Target, bacterial translation initiation factor IF-1: MGQRSGPRKKKKKNSGDAQVAAPKRRDVIEMDGTITQVLPNSSCKVKLVNDHEVLATLSGKMKMYRISVLPGDRVTVEFTPYDLTKGRITRRHG

Starting nanobody (VHH): EVQLVESGGGLVQAGGSLRLSCVASGIISSSNIMAWYRQPPGNERDWVATIIGSSTYYADSVKGRFTVSRDNAKNTLYLQMNSLEPEDTATYYCWDFNSNIWGQGTLVTVSS

Predicted structure:
Amino acid sequence: MGQRSGPRKKKKKNSGDAQVAAPKRRDVIEMDGTITQVLPNSSCKVKLVNDHEVLATLSGKMKMYRISVLPGDRVTVEFTPYDLTKGRITRRHG
Amino acid sequence: EVQLVESGGGLVQAGGSLRLSCVASGIISSSNIMAWYRQPPGNERDWVATIIGSSTYYADSVKGRFTVSRDNAKNTLYLQMNSLEPEDTATYYCWDFNSNIWGQGTLVTVSS
């Protein structure tokens, strides 16, 4: 009789690899800019120092600290390589 | 001032290959972040690929078929496009993120 050996969830796999939590921020890109327009849903248009205008959202950290922004505020925007036209505002400058 | 000029576009049958070039005039560092975008007829511009140093990143729709590379001695960014499909028909633009300069585009048409 063949064993119907549906895979059991007892398969313990090694997870020593889970300890390779090397820093993964080498592909994060930051650029400063100035907010030109505040939009719904914690979104803003930001004109970067290279004159590129991007759509950016407030970071969860800024929302957690209830940091608000207005047009004219200077901010730092973070991008990933996967979409350099959309960013995340991570800091407001004074 | 940086200027970018794309070339290599044209008409190709589905399944074919093309290699696009983007020649930069002006100073472009090998650490510059450069990307390819494409705009299909009547649609918005879509991201295709990014190169940062020696690292490359691809949209899911082109992964495994397209390869971005750069020749710093020639100030040239390349996009090798293999296994082309009609849905790849678009004007292809190269972009230098650091200077926010776009090329004028090169048209790729993939016929069935």

The site comprised target strand residues Ile29, Met31, Leu48, Asp51, His52 and Phe79, together with loop residues Arg26, Asp27, Val28, Asn50, Pro81, Tyr82, Leu84 and Thr85. All structures and outcomes were computed rather than measured, so every effect on binding is a prediction.

Numbering is sequential along each chain and follows no antibody scheme. All substitutions were in the nanobody, and each variant was compared with its parent, the best design up to that point.

## Variant 1

Ile52Arg/Phe97Trp was superior to the starting design by the score. In CDR2, Ile52 had touched target Ile29 and Pro81; arginine kept the Ile29 contact and hydrogen-bonded to the Val28 backbone. In CDR3, Trp97 retained phenylalanine's contacts with target Met31, Phe79 and Leu84 and its backbone bond to Asn50, while adding Ile29 and a hydrogen bond to the Leu84 backbone. The larger ring, with its NH donor, plausibly suited this hydrophobic patch, though either substitution could explain the gain. Both were carried forward.

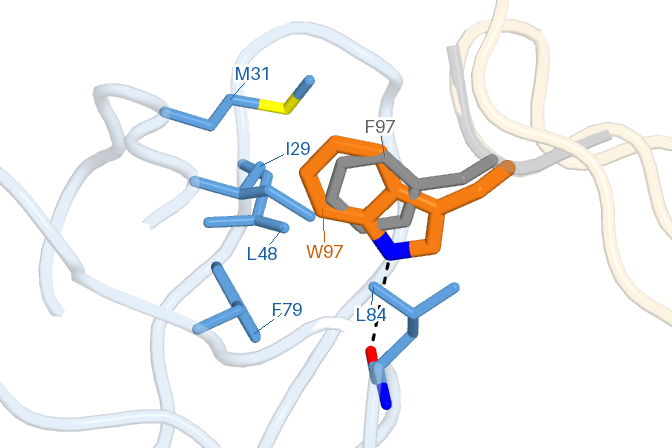
Phe97Trp beside target Ile29, Met31, Leu48, Phe79 and Leu84, with the old side chain gray, the new one orange and target residues blue. In every panel, a dashed line is a polar contact in that particular model; the text counts only contacts that most of the models share.

## Variant 2

By the score, Ile33Lys/Asn100Ser was far inferior, and it yielded no reliable pose. Ile33 in CDR1 had rested against target Ile29 and Leu84, an unlikely home for a charge. Asn100 in CDR3 had hydrogen-bonded to target His52, which the shorter serine might not reach. The parent was kept.

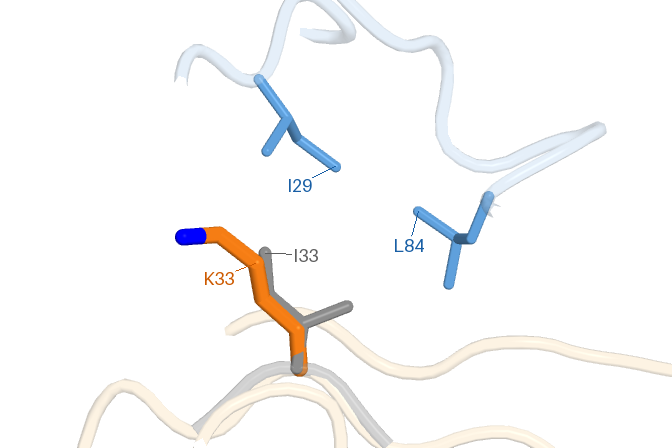
Ile33Lys, overlaid on the parent pose, near target Ile29 and Leu84.

## Variant 3

Trp97Val/Asn100Ser scored as far inferior to the parent. No dependable complex was predicted. Valine probably could not cover the hydrophobic patch beneath Trp97 and had no side-chain donor for the target Leu84 backbone, but the serine may also have contributed.

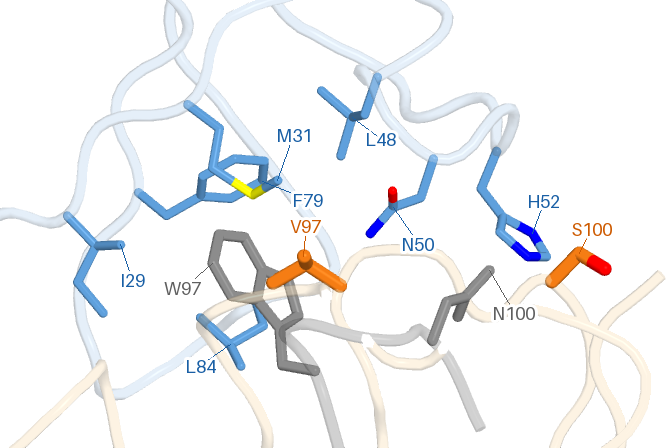
Trp97Val/Asn100Ser with target Ile29, Met31, Asn50, His52, Phe79 and Leu84.

## Variant 4

The score rated Thr50Ser/Arg52Phe far inferior, and its placement was uncertain. Thr50 in CDR2 had both touched target Pro81 and hydrogen-bonded to its backbone; serine preserved the hydroxyl but lacked the methyl group. Phenylalanine could not reproduce arginine's bond to target Val28.

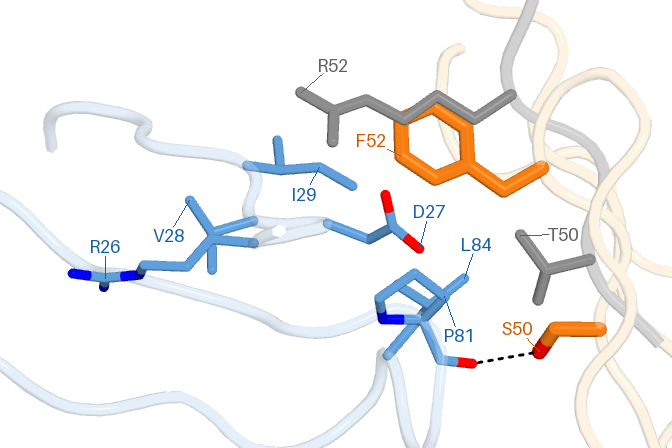
Thr50Ser/Arg52Phe near target Val28, Ile29 and Pro81.

## Variant 5

Arg52Tyr/Asn98Gln was inferior by the score. Tyr52 lay against target Ile29 and Met31 without the bond to Val28, and Gln98 in CDR3 met target His52, whereas asparagine had only grazed Asn50.

The pose shifted. Nanobody Tyr37 gained a bond to the target Tyr82 backbone, Tyr57 exchanged target Tyr82 for Ile29, and Trp97 reached Leu48, but Trp95 left His52 and Thr85. The new contacts apparently did not repay the losses, and the parent stayed.

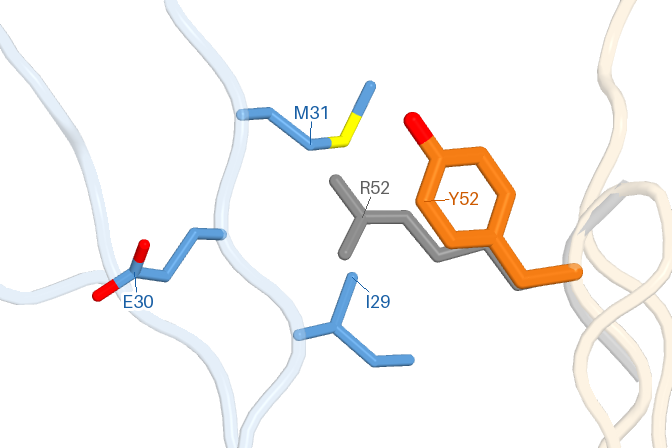
Arg52Tyr, with the parent overlaid on the new pose, beside target Ile29, Glu30 and Met31.

## Variant 6

Ile33Val/Ser54Gly proved superior by the score. The smaller valine still met target Ile29 and Leu84, and CDR2 position 54 had no persistent target contact before or after. Nanobody Asn100 lost its hydrogen bond to target His52, though it lay against His52 and Asn50. These contacts did not account for the gain. This variant became the parent.

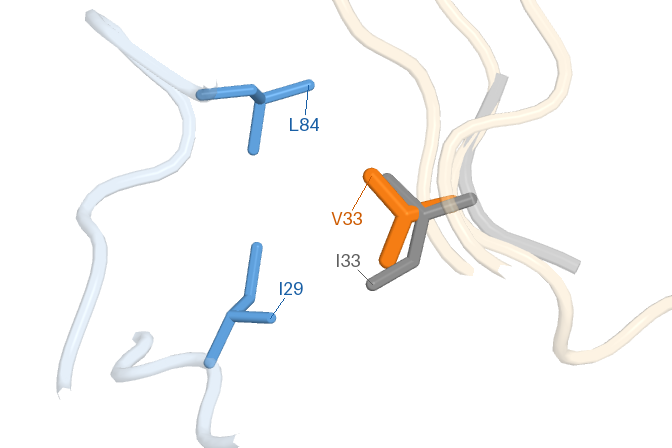
Ile33Val beside target Ile29 and Leu84.

## Variant 7

Val33Thr/Ser55Thr was inferior to the new parent by the score. Thr33 touched target Ile29 and Leu84 as valine had, and CDR2 position 55 still made no lasting contact. A hydroxyl between two aliphatic side chains may have been unfavorable, although it was not tested alone.

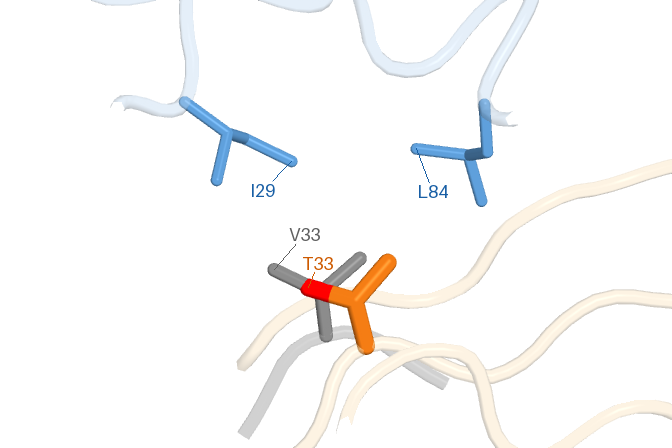
Val33Thr beside target Ile29 and Leu84.

## Variant 8

With Thr50Trp/Asn100Thr, the design was far inferior by the score. The model could not place it with confidence. Tryptophan removed the hydroxyl next to target Pro81 and probably crowded that loop, while threonine replaced the amide beside target Asn50 and His52.

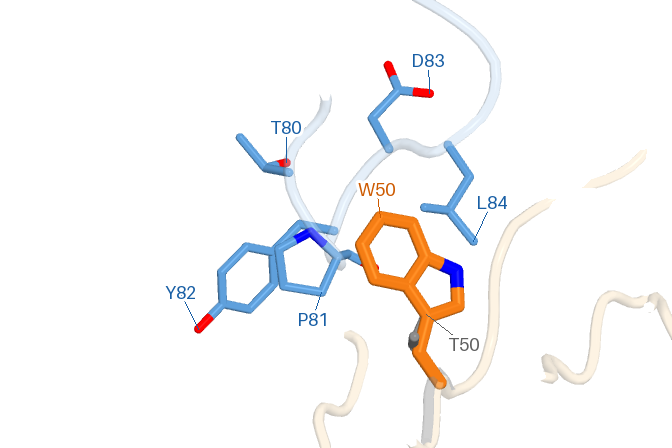
Thr50Trp, overlaid on the parent pose, near target Pro81, Tyr82 and Leu84.

## Variant 9

Trp95Ser/Asn98Asp came out far inferior by the score, with no trustworthy pose. Trp95 in CDR3 had spanned target His52, Leu84 and Thr85, a surface probably too broad for serine. Asn98 had bonded to target Asn50 through its backbone, which aspartate could in principle do, albeit with an added charge.

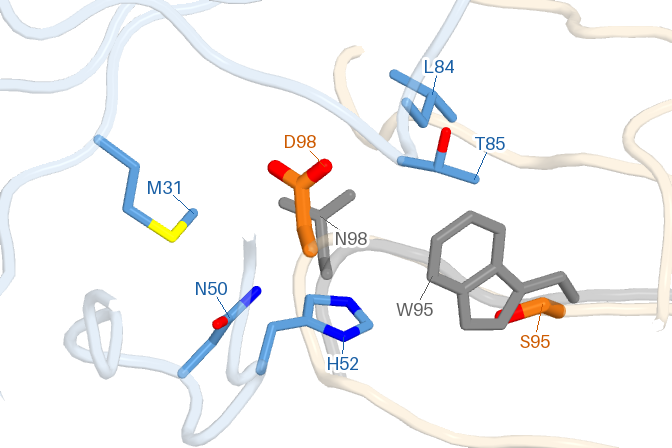
Trp95Ser/Asn98Asp with target Asn50, His52, Leu84 and Thr85.

## Variant 10

The score marked Arg52Met/Asn100Tyr as far inferior. Its binding mode was unresolved. Methionine approached arginine's length but lacked a donor for the target Val28 backbone, and tyrosine may have been too bulky beside target Asn50 and His52.

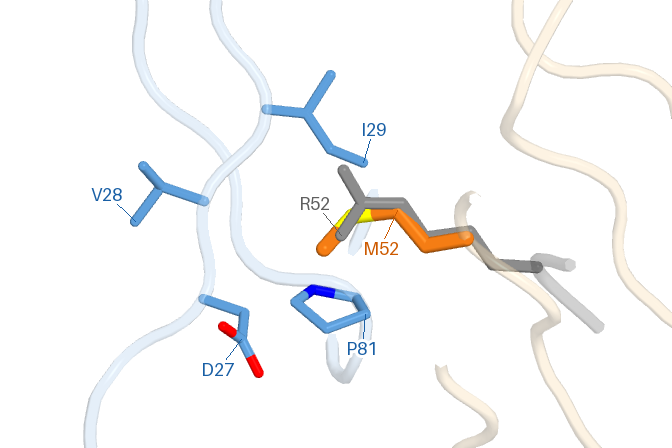
Arg52Met near target Asp27, Val28, Ile29 and Pro81.

## Variant 11

Ser99Gln/Asn100Pro was inferior by the score. In CDR3, Ser99 had only brushed target Asn50, whereas Gln99 made a backbone hydrogen bond to His52. Pro100 touched target Asp51 and His52 in place of Asn50 and His52.

Nanobody Tyr37 gained bonds to target Asp83 and the Leu84 backbone, plus contact with Thr85. However, the bonds from Arg52 to target Val28, Trp97 to Leu84 and Asn98 to Asn50 all disappeared. Proline's rigidity may have reshaped the loop. Neither substitution was kept.

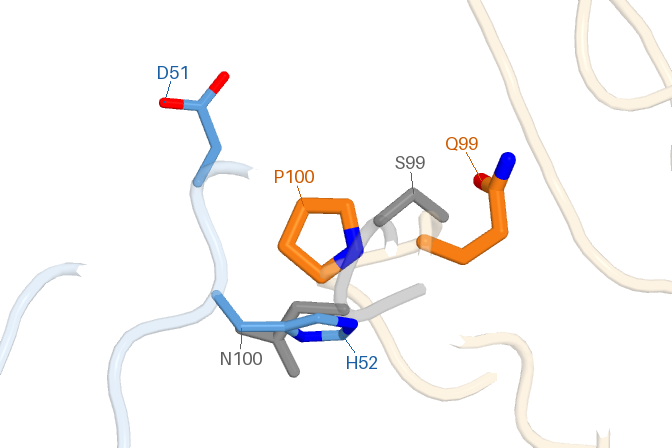
Ser99Gln/Asn100Pro, with the parent overlaid on the new pose, beside target Asp51 and His52.

## Variant 12

Judged by the score, Val33Phe/Arg52Asp was far inferior. No convincing complex emerged. Phenylalanine may have overfilled the space by target Ile29 and Leu84, while aspartate removed the donor to Val28 and would have put a negative charge near target Asp27.

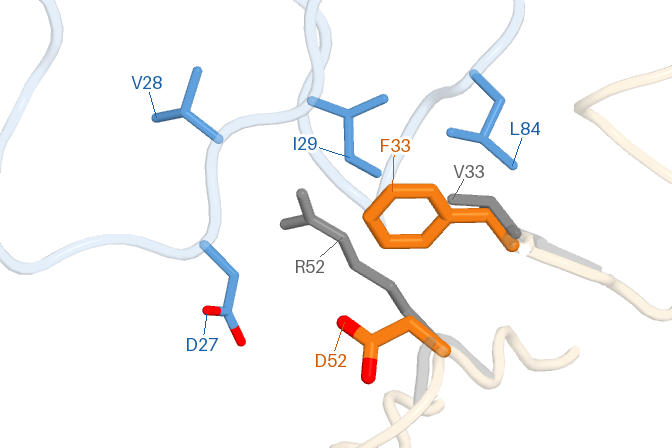
Val33Phe/Arg52Asp, overlaid on the parent pose, near target Asp27, Val28, Ile29 and Leu84.

## Variant 13

Arg52Tyr/Tyr57Asn scored as far inferior and had no reliable pose. Tyr57 in CDR2 had hydrogen-bonded to target Asp27 while lying against Pro81 and Tyr82. Tyr52 had permitted a pose in variant 5, which cast suspicion on the loss of the ring at 57, although the parents differed.

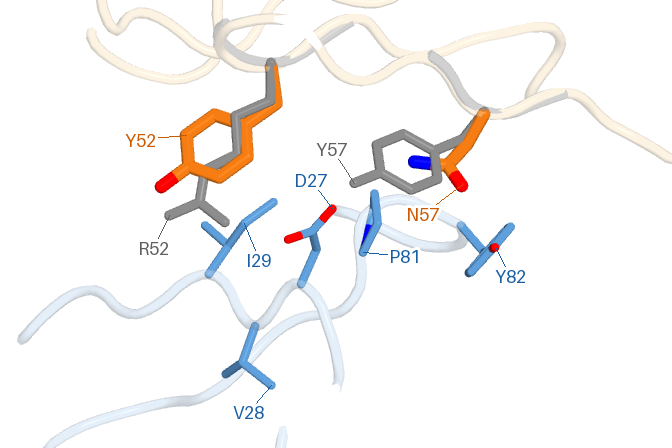
Arg52Tyr/Tyr57Asn, overlaid on the parent pose, near target Asp27, Val28, Pro81 and Tyr82.

## Variant 14

Asn98Gly/Asn100Ile was far inferior by the score, and its orientation remained uncertain. Glycine may have loosened the backbone that bonded to target Asn50, and isoleucine offered a purely nonpolar side chain to target Asn50 and His52.

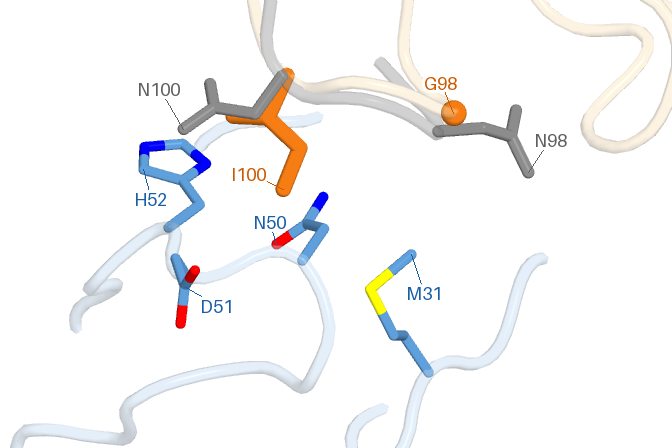
Asn98Gly/Asn100Ile, overlaid on the parent pose, near target Asn50, Asp51 and His52.

## Variant 15

For Ser55Leu/Tyr57Gln, the score indicated a far inferior design. No credible pose was obtained. Ser55 had no stable contact to lose, so the likelier cause was glutamine, which could donate a hydrogen bond but had no ring to cover target Pro81 and Tyr82.

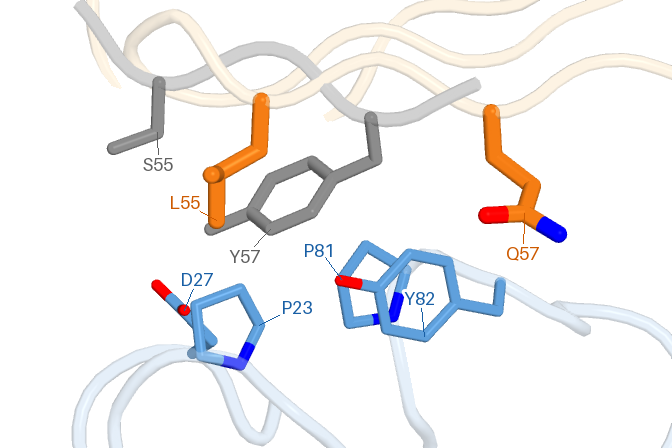
Ser55Leu/Tyr57Gln near target Pro23, Asp27, Pro81 and Tyr82.

## Variant 16

Ser99Tyr/Asn100Leu ranked far inferior by the score and could not be reliably positioned. Two small polar residues near target Asn50 and His52 became larger and more hydrophobic, perhaps a poor match for that polar edge.

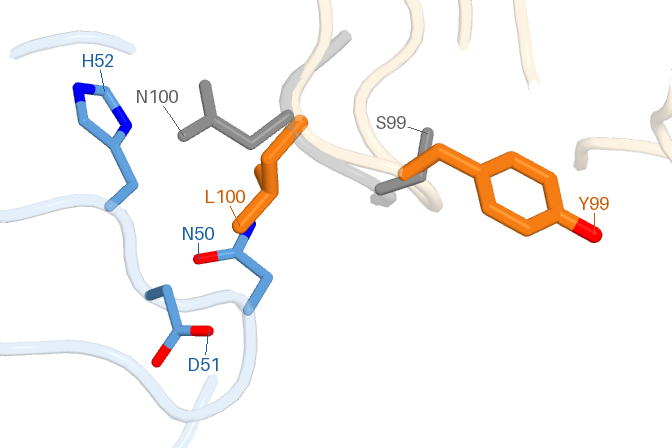
Ser99Tyr/Asn100Leu, overlaid on the parent pose, near target Asn50, Asp51 and His52.

## Variant 17

By the score, Val33Trp/Thr50Phe was far inferior, with no well-defined complex. Both rings replaced compact side chains and may have crowded target Ile29, Leu84 and Pro81. Phenylalanine also lacked threonine's hydroxyl for the Pro81 backbone.

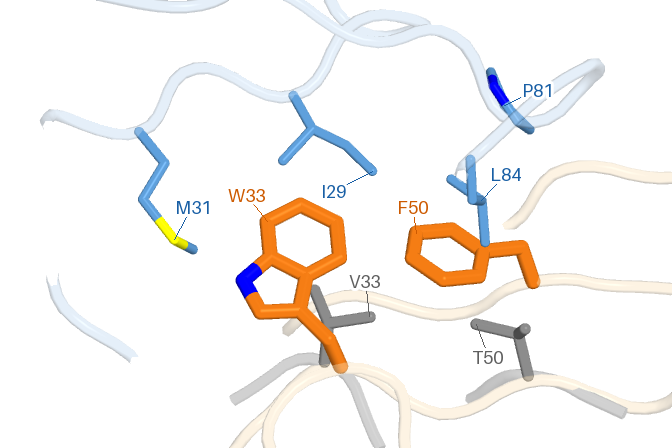
Val33Trp/Thr50Phe with target Ile29, Met31, Pro81 and Leu84.

## Variant 18

Ser99Phe/Asn100Ser was far inferior by the score. A pose was predicted, in which Phe99 made no lasting contact where serine had grazed target Asn50, and Ser100 kept Asn50 but lost His52. That loss and an unpartnered hydrophobic ring may both have been costly. The parent was retained.

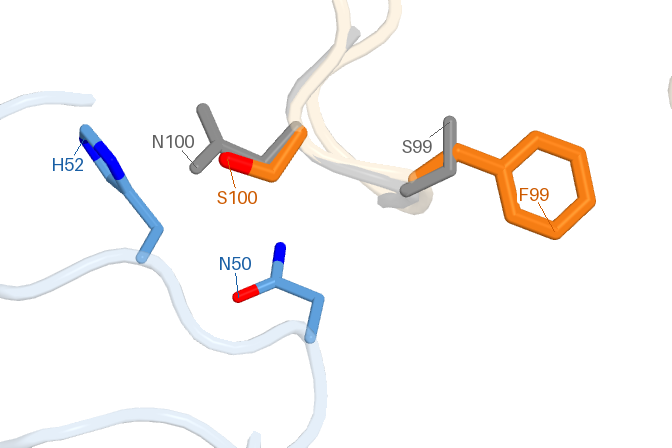
Ser99Phe/Asn100Ser, with the parent overlaid on the new pose, beside target Asn50 and His52.

## Variant 19

The score rated Asn98Thr/Ser99Lys superior to the parent. Thr98 preserved the backbone hydrogen bond to target Asn50, and Lys99 only skimmed that residue, as serine had. The contacts therefore left the improvement unexplained. Both substitutions were adopted.

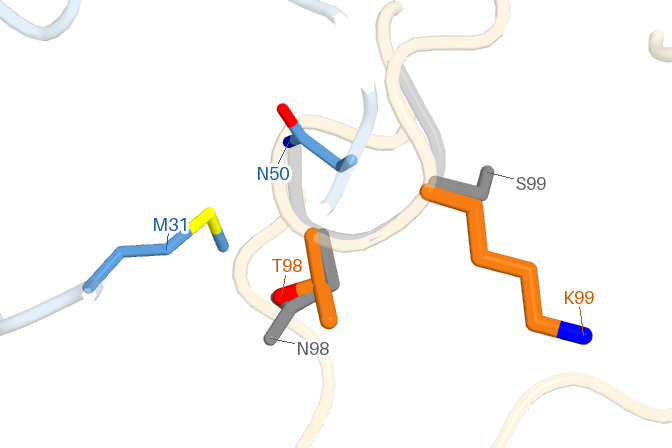
Asn98Thr/Ser99Lys beside target Met31 and Asn50.

## Final design and site preferences

Variant 19 was the best design overall, far superior to the start by the score and with a confidently predicted interface. It carried Ile33Val/Ile52Arg/Ser54Gly/Phe97Trp/Asn98Thr/Ser99Lys.

Final sequence: EVQLVESGGGLVQAGGSLRLSCVASGIISSSNVMAWYRQPPGNERDWVATIRGGSTYYADSVKGRFTVSRDNAKNTLYLQMNSLEPEDTATYYCWDWTKNIWGQGTLVTVSS

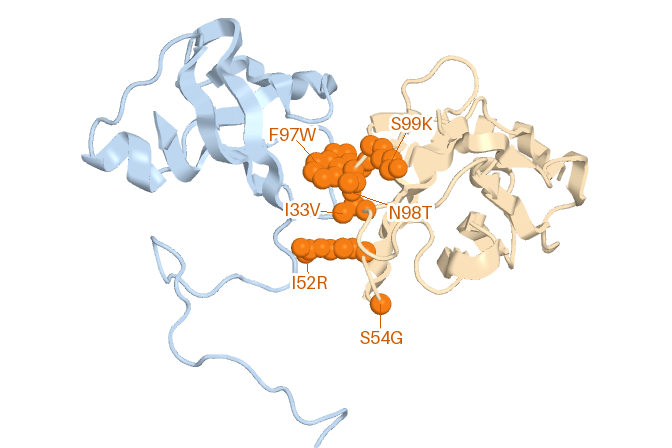
The final complex, with the target pale blue, the nanobody pale orange and side chains that differ from the start as orange spheres.

Substitutions came in pairs, so preferences at single positions remain inferences. The predictions favored large aromatics at the center: nanobody Trp97 over target Ile29, Met31, Phe79 and Leu84, and Trp95 across His52, Leu84 and Thr85. Beside them, position 33 suited a compact aliphatic side chain against target Ile29 and Leu84.

In CDR2, they favored side chains that combined packing with hydrogen bonding: Thr50 to the target Pro81 backbone, Arg52 to the Val28 backbone and Tyr57 to Asp27. Tyr57 and framework Trp47 also covered target Tyr82. At the polar edge around target Asn50 and His52, the preferred arrangement was a backbone bond from nanobody position 98 and asparagine at 100.

The predictions argued against shrinking the aromatics at nanobody positions 57, 95 and 97, putting bulky or polar groups at 33, placing rings at 50 or 99, and replacing Arg52 or Asn100.